User: What is the target?

Reply: A DUF6950 domain-containing protein from Hyphomicrobiales, possibly just one domain of it.

User: Here are the sequences.

Target: MQRLCDWPARLHAFIDQVKRSSHRYGTQDCLVGFAFGAVTALTGEDPAALYRGRYDTAKGALRVMREAGHANLADLVASHLPEIHVSRARLGDLAAIPDGSPFGFALGIVNGERLLVMREDGLGTTDFTAATRAFRVG

Starting minibinder: NQLRRIKRKFRKIARKFRKLKKNRGGKGRRRREFKRLFFQIFYLFQEFFDNNGGISDDEKYLQRQMQDLFDKIKKALKKN

Predicted structure:
């Protein structure tokens, strides 16, 4: 998996698109629409294809994750992308933030000192210092 | 050589961290200072990998030291 030659422009366009989108489980959530949507924007690969449309509630998302063999959302991402030490994260990589939810983690896209995060109320940011796991995109 | 420059920056950050751990300043100030150090070591990692393609034993040792300091600063941030 390698980044496309124009990946910075693709990442910018993707983030603009997400800003205008509403949260929906299974299509436009933190995994399918956001984290793995960024992977598609940067690389052309579509890991979200395995999950897209298979759930439409948080309970359905938990079921799909656990049926796939993963105890938490970060382990799910680790099954698709190389896990790296958080100190190696760069623009466009993914990161996971412990959040106390049944998913165990929230997912973010690395953007300098900030993480872009998709919440049920829309796109937001948090400090990169909150990340405990990171994943190489490309 | 760029490795020597990175080692000097690492030692400076490490000294600042040791001094900051001993200070009894206000919680908000301490957190801001730890956060500043966190991003200093984070950017030093980016410089290290941008400028050092091969992995010699010397580079591997420095990388481990940098990771240890990164993790210590991150832990201190969480506590403050």
């Amino acid at each position: 998996m390698q980044r496309l030659c124009d990946w910075p422009a693709r990442l910018h366009a993707f983030i603009d698109q997400v800003k205008r989108s509403s949260h929906r489980y299974g299509t436009q959530d933190c995994l399918v629409g956001f984290a793995f949507g960024a992977v598609t924007a940067l690389t052309g690969e579509d890991p979200a294809a395995l999950y897209r449309g298979r759930y439409d509630t948080a309970k359905g998302a938990l079921r799909v994750m656990r049926e796939a063999g993963h105890a938490n959302l970060a382990d799910l991402v680790a099954s698709h992308l190389p896990e790296i030490h958080v100190s190696r994260a760069r623009l466009g990589d993914l990161a996971a933030i412990p959040d106390g939810s049944p998913f165990g983690f929230a997912l973010g896209i690395v953007n300098g000192e900030r993480l872009l995060v998709m919440r049920e109320d829309g796109l937001g940011t948090t400090d990169f210092t909150a990340a405990t796991r990171a994943f190489r995109v490309g | 050589n760029q490795l020597r420059r990175i080692k000097r920056k690492f030692r400076k950050i490490a000294r600042k961290f040791r001094k900051l751990k001993k200070n009894r300043g206000g919680k908000g100030r301490r957190r801001r200072e730890f956060k500043r150090l966190f991003f200093q070591i984070f950017y030093l990692f980016q410089e290290f990998f941008d400028n050092n393609g091969g992995i010699s034993d010397d580079e591997k040792y420095l990388q481990r030291q940098m990771q240890d300091l990164f993790d210590k600063i991150k832990k201190a941030l969480k506590k403050n």

Where is the site?

Reply: It spans target residues H85 to R90, G112, E113, D127 to T129, A131 and R136, facing the binder's second and third helices. Lower-numbered residues all belong to the 80-residue binder. All structures and binding effects here are computed estimates, untested by experiment.

User: Each round alters the best design so far, the template. In the first, binder D71, which hydrogen-bonds to target H85, becomes asparagine. Judge D71N: does predicted binding drop?

Reply: Yes, sharply, and no reliable pose emerges. Asparagine is similar in size but neutral, so the acid's charge probably matters beside H85.

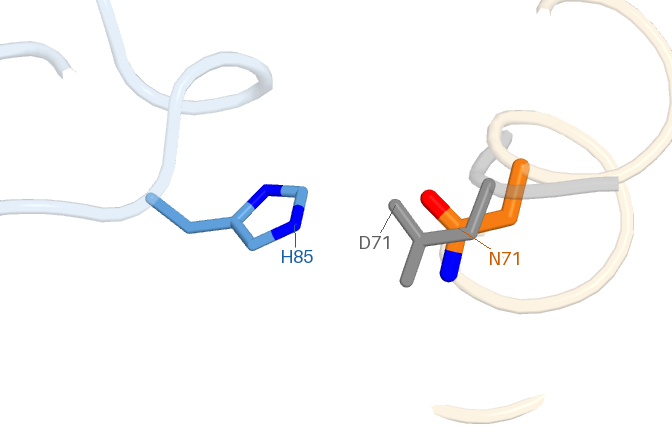
D71N beside target H85, with the old side chain gray, the new one orange and target residues blue. These views use one predicted model apiece and draw its polar contacts as dashes; the text counts only contacts that most of the models share.

User: Next is F39Q/F42I/F70T. F39 touches target E113, F128 and T129; F42 touches S87 and F128; F70 touches H85, V86 and S87. True or false: modelled binding changes very little.

Reply: False; it deteriorates badly, with no dependable placement. Losing three rings probably strips away too much nonpolar surface, though no single swap can be blamed.

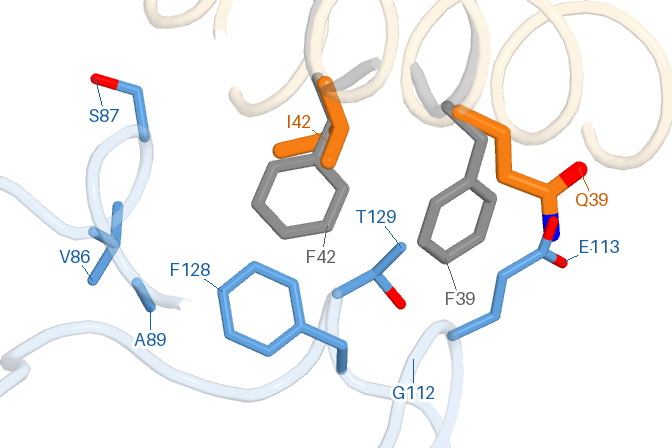
F42I and F39Q, overlaid on the earlier pose, near target S87, E113 and F128.

User: D58 has no lasting target contact, and Q63 grazes R88. Does D58A/Q63M undermine the template?

Reply: No, it is predicted to build on it and becomes the new template. A58 stays clear of the target, while M63 rests against R88. Methionine may suit arginine's hydrocarbon stem, but either swap could be responsible.

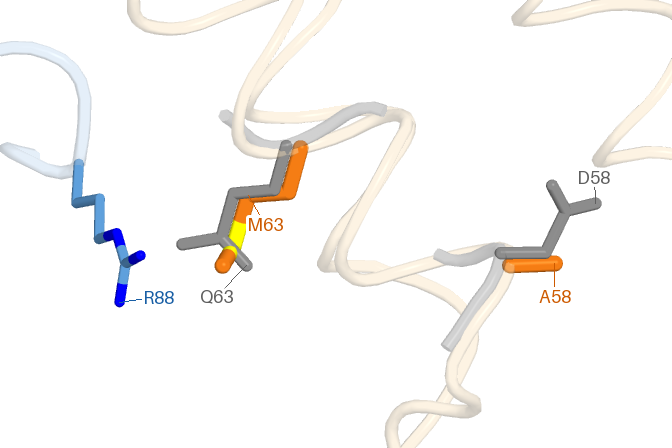
Q63M and D58A with target R88.

User: M63 lies against R88, D71 bonds to H85, and K74 bonds to the backbone of target T129 and A131. Is M63Q/D71Y/K74L stronger or weaker?

Reply: Much weaker in the prediction, with no trustworthy pose, so the template stays. Removing two charged hydrogen-bonding groups is a plausible cause, mixed with the loss of methionine.

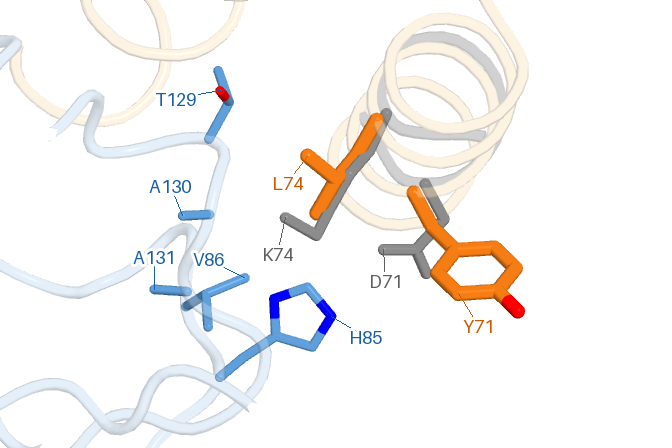
K74L and D71Y near target H85, T129 and A131.

User: F38, on helix two, leans on target F128 and T129. Would you expect F38L to help?

Reply: Yes, it should, and it carries forward. L38 touches only T129, F45 gains contact with R88, and K74 loses its bond to T129. A smaller nonpolar group may fit more comfortably, though the contacts offer no clear explanation.

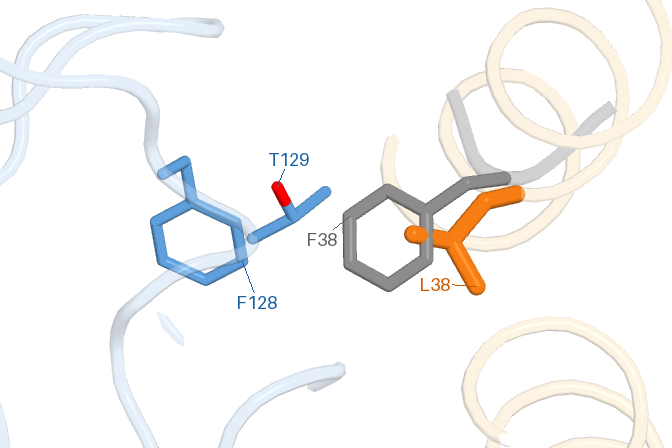
F38L beside target F128 and T129.

User: F42 now sits against target S87, A89 and F128. Your verdict on F42K: tighter, looser or the same?

Reply: About the same, as modelled, so it isn't adopted. Lysine still lies along S87 and F128 and hydrogen-bonds to the A89 backbone. That may offset contacts lost at binder L38, Y43 and F49.

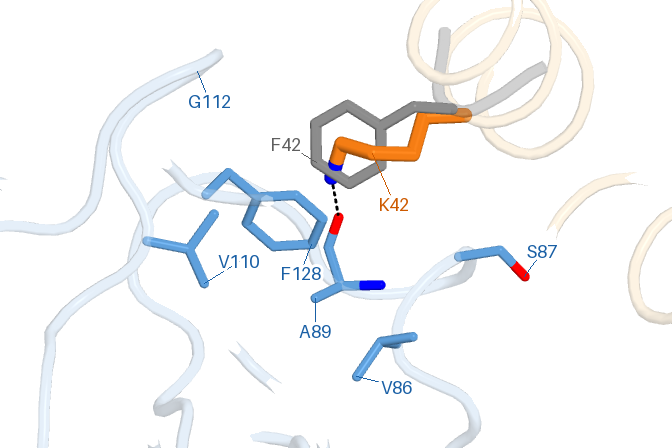
F42K among target S87, A89 and F128.

User: F49 rests on target R88. Judge F49E: does predicted binding drop?

Reply: No, it climbs, and E49 joins the template. It forms salt bridges with R88 and R90, so this basic patch seems to prefer an opposite charge to a ring.

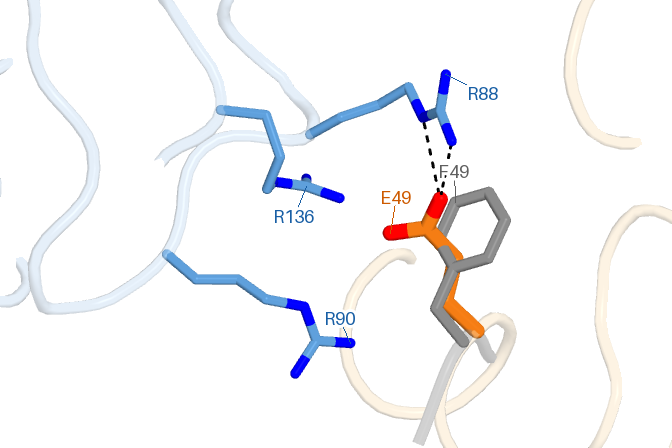
F49E with target R88, R90 and R136.

User: F39 contacts target E113, F128 and T129. True or false: F39M makes little difference.

Reply: False; predicted binding falls steeply. M39 reaches only E113, and binder Y43 loses its hydrogen bond to that residue. The flexible chain apparently gives up packing without offering anything in return.

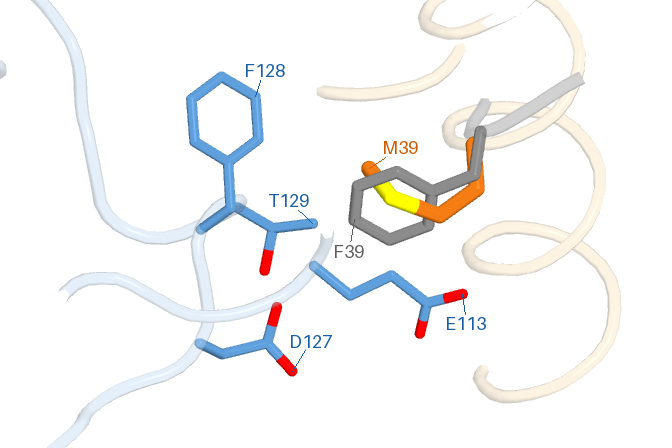
F39M near target E113, F128 and T129.

User: L38 touches target T129. Does L38Q undermine the template?

Reply: Yes, severely, by the prediction. Q38 only brushes T129, and despite new contacts elsewhere, F42 loses S87 and L77 loses T129. A polar amide probably suits this spot less than a nonpolar group does.

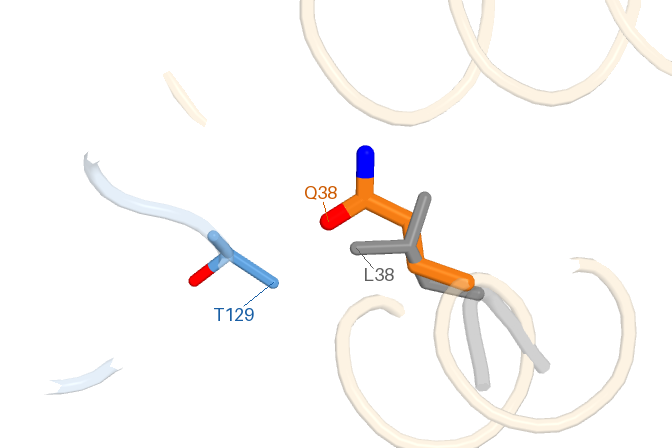
L38Q beside target T129.

User: D50 has a salt bridge to target R90, and M63 now just skims R88. Is D50W/M63W stronger or weaker?

Reply: Far weaker, as computed. W63 lies against R88, but W50 finds no steady partner and E49 loses its bridge to R88. The lost charge pairs likely outweigh the added packing, though the swaps aren't separated.

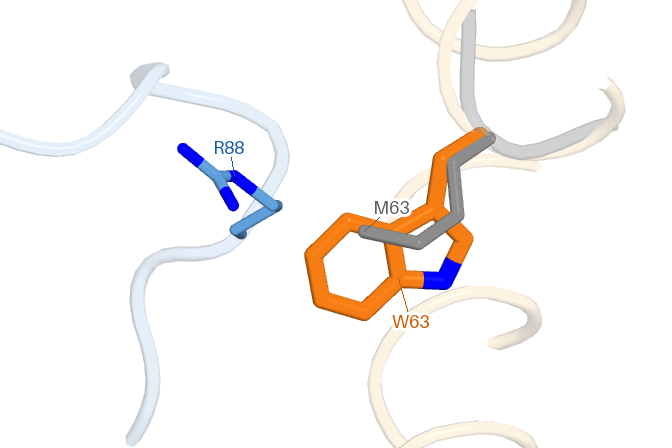
M63W beside target R88.

User: F39 still meets E113, F128 and T129, while F70 covers target V86 and S87. Would you expect F39G/F70L to help?

Reply: No, it should greatly hinder engagement, and no convincing pose is found. Both swaps shrink the packing surface, and glycine may also loosen the helix.

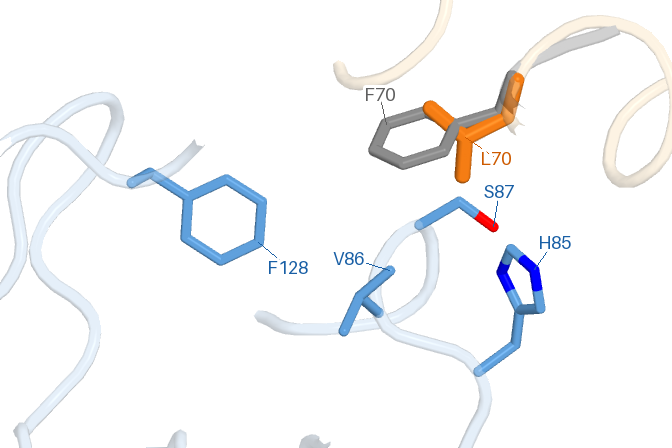
F70L, overlaid on the earlier pose, near target H85, V86 and S87.

User: F42 touches S87, A89 and F128, and Q67 touches target H85. Your verdict on F42K/Q67E?

Reply: Tighter in the model, and both are kept. K42 again bonds to the A89 backbone, E67 stays against H85, and E49 gains a bridge to R136, while L38 and Y43 lose packing. F42K alone was neutral, which hints that an acid near the basic patch helps, but that was on an older template.

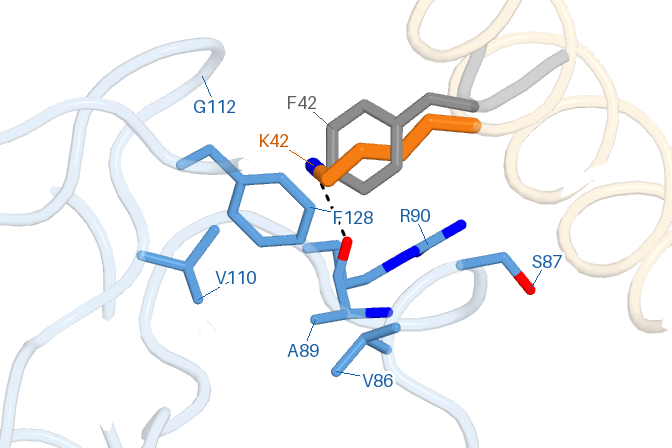
F42K among target S87, A89 and F128.

User: F39 now contacts E113 and F128, and K74 bonds to the target's A131 backbone. Judge F39H/K74E: does predicted binding drop?

Reply: Yes, heavily. H39 keeps that packing, adds T129 and bonds to D127, but E74 hardly reaches A131, and binder K35 loses its salt bridge to D127. Glutamate cannot donate a hydrogen bond as lysine does, which may be part of the cost.

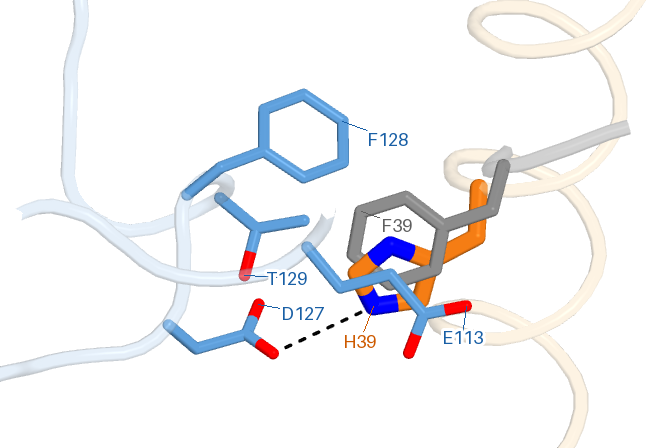
F39H near target E113, D127, F128 and T129.

User: E49 bridges to target R88 and R136, and E67 touches H85. True or false: E49Q/E67Q changes little.

Reply: False; modelled binding weakens. Q67 still touches H85, whereas Q49 merely rests on R88. The missing salt bridges are the likeliest reason, although both charges go at once.

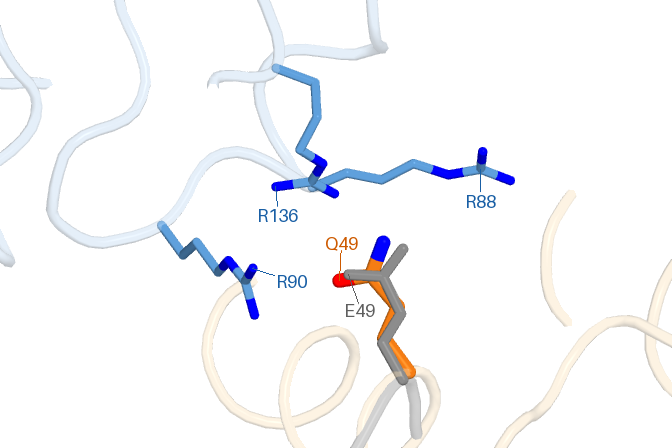
E49Q with target R88, R90 and R136.

User: F39 sits on E113 and F128, and D71 both touches and bonds to H85. Does F39Y/D71E undermine the template?

Reply: No, it is predicted to keep pace, so the template stands. Y39 trades F128 contact for a hydrogen bond to target D127, perhaps a fair exchange. E71 retains the H85 bond, consistent with charge mattering more than length there.

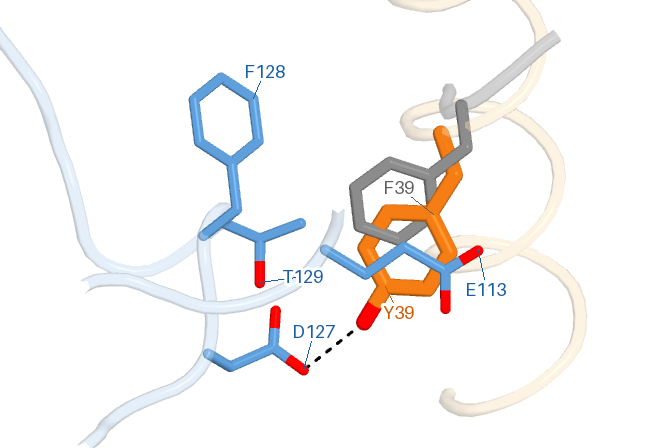
F39Y near target E113, D127 and F128.

User: F39 has those same contacts, E67 touches H85, and L77 touches target T129. Is F39L/E67Y/L77W stronger or weaker?

Reply: Predicted to be stronger, and all three enter the template. L39 holds E113 and F128, Y67 adds packing and a hydrogen bond to R88, and W77 stays on T129. K35 and L38 also reach F128 and M63 meets R88, though Y43 loses its E113 bond. Broader packing may explain the gain, but the credit can't be divided.

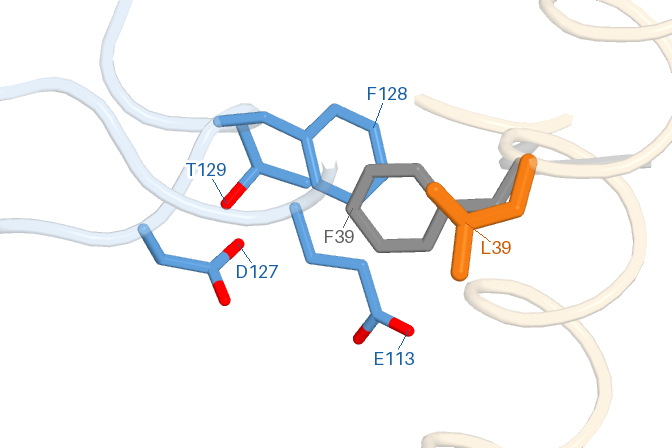
F39L near target E113 and F128.

User: G54, in a binder loop, has no stable target contact. Would you expect G54L to help?

Reply: No, it should hinder engagement, so it is left out. L54 finds no partner either, and a backbone hydrogen bond between binder Q46 and target R90 disappears. Glycine may allow a turn that leucine strains.

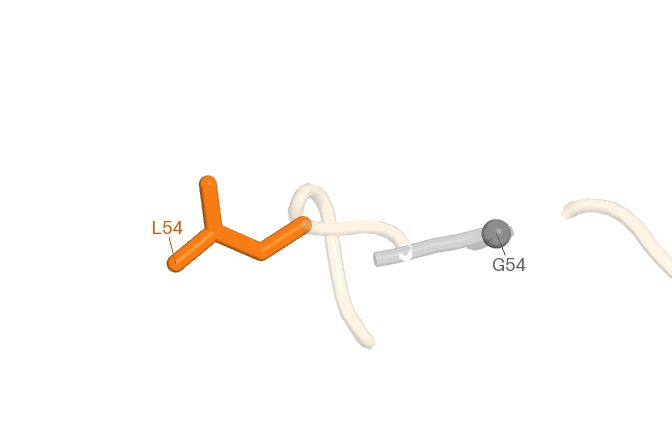
G54L, with the old binder overlaid on the new pose and no target residue near enough to draw.

User: Which design is best overall?

Reply: The template with F38L/F39L/F42K/F49E/D58A/Q63M/Q67Y/L77W relative to the start. It is predicted to bind far better, with a confidently modelled interface.

Its sequence: NQLRRIKRKFRKIARKFRKLKKNRGGKGRRRREFKRLLLQIKYLFQEFEDNNGGISDAEKYLMRQMYDLFDKIKKAWKKN

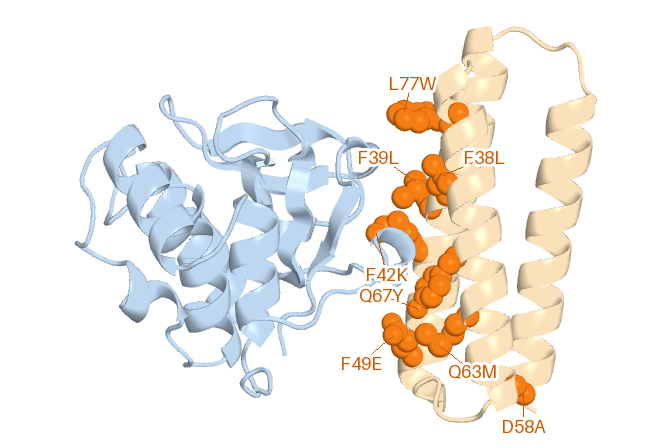
The final complex, target pale blue and binder pale orange, with side chains that differ from the start as orange spheres.

User: So what does this target want from a binder?

Reply: The predictions favor acids at binder 49 and 50, facing target R88, R90 and R136, and another at 71 for H85. They favor leucines at 38 and 39 around target F128, with phenylalanine or lysine at 42. Lysines at 35 and 74 supply bonds to D127 and the backbone at T129 and A131. F45, M63, Y67 and F70 cover the stretch from H85 to R88, and W77 covers T129, though none of these was tested alone.

The models argue against neutralizing 71, glutamine at 38, methionine at 39 and leucine at loop position 54. Combinations that removed F70, K74 or the acids at 49 and 50 also fared poorly, so those are best preserved.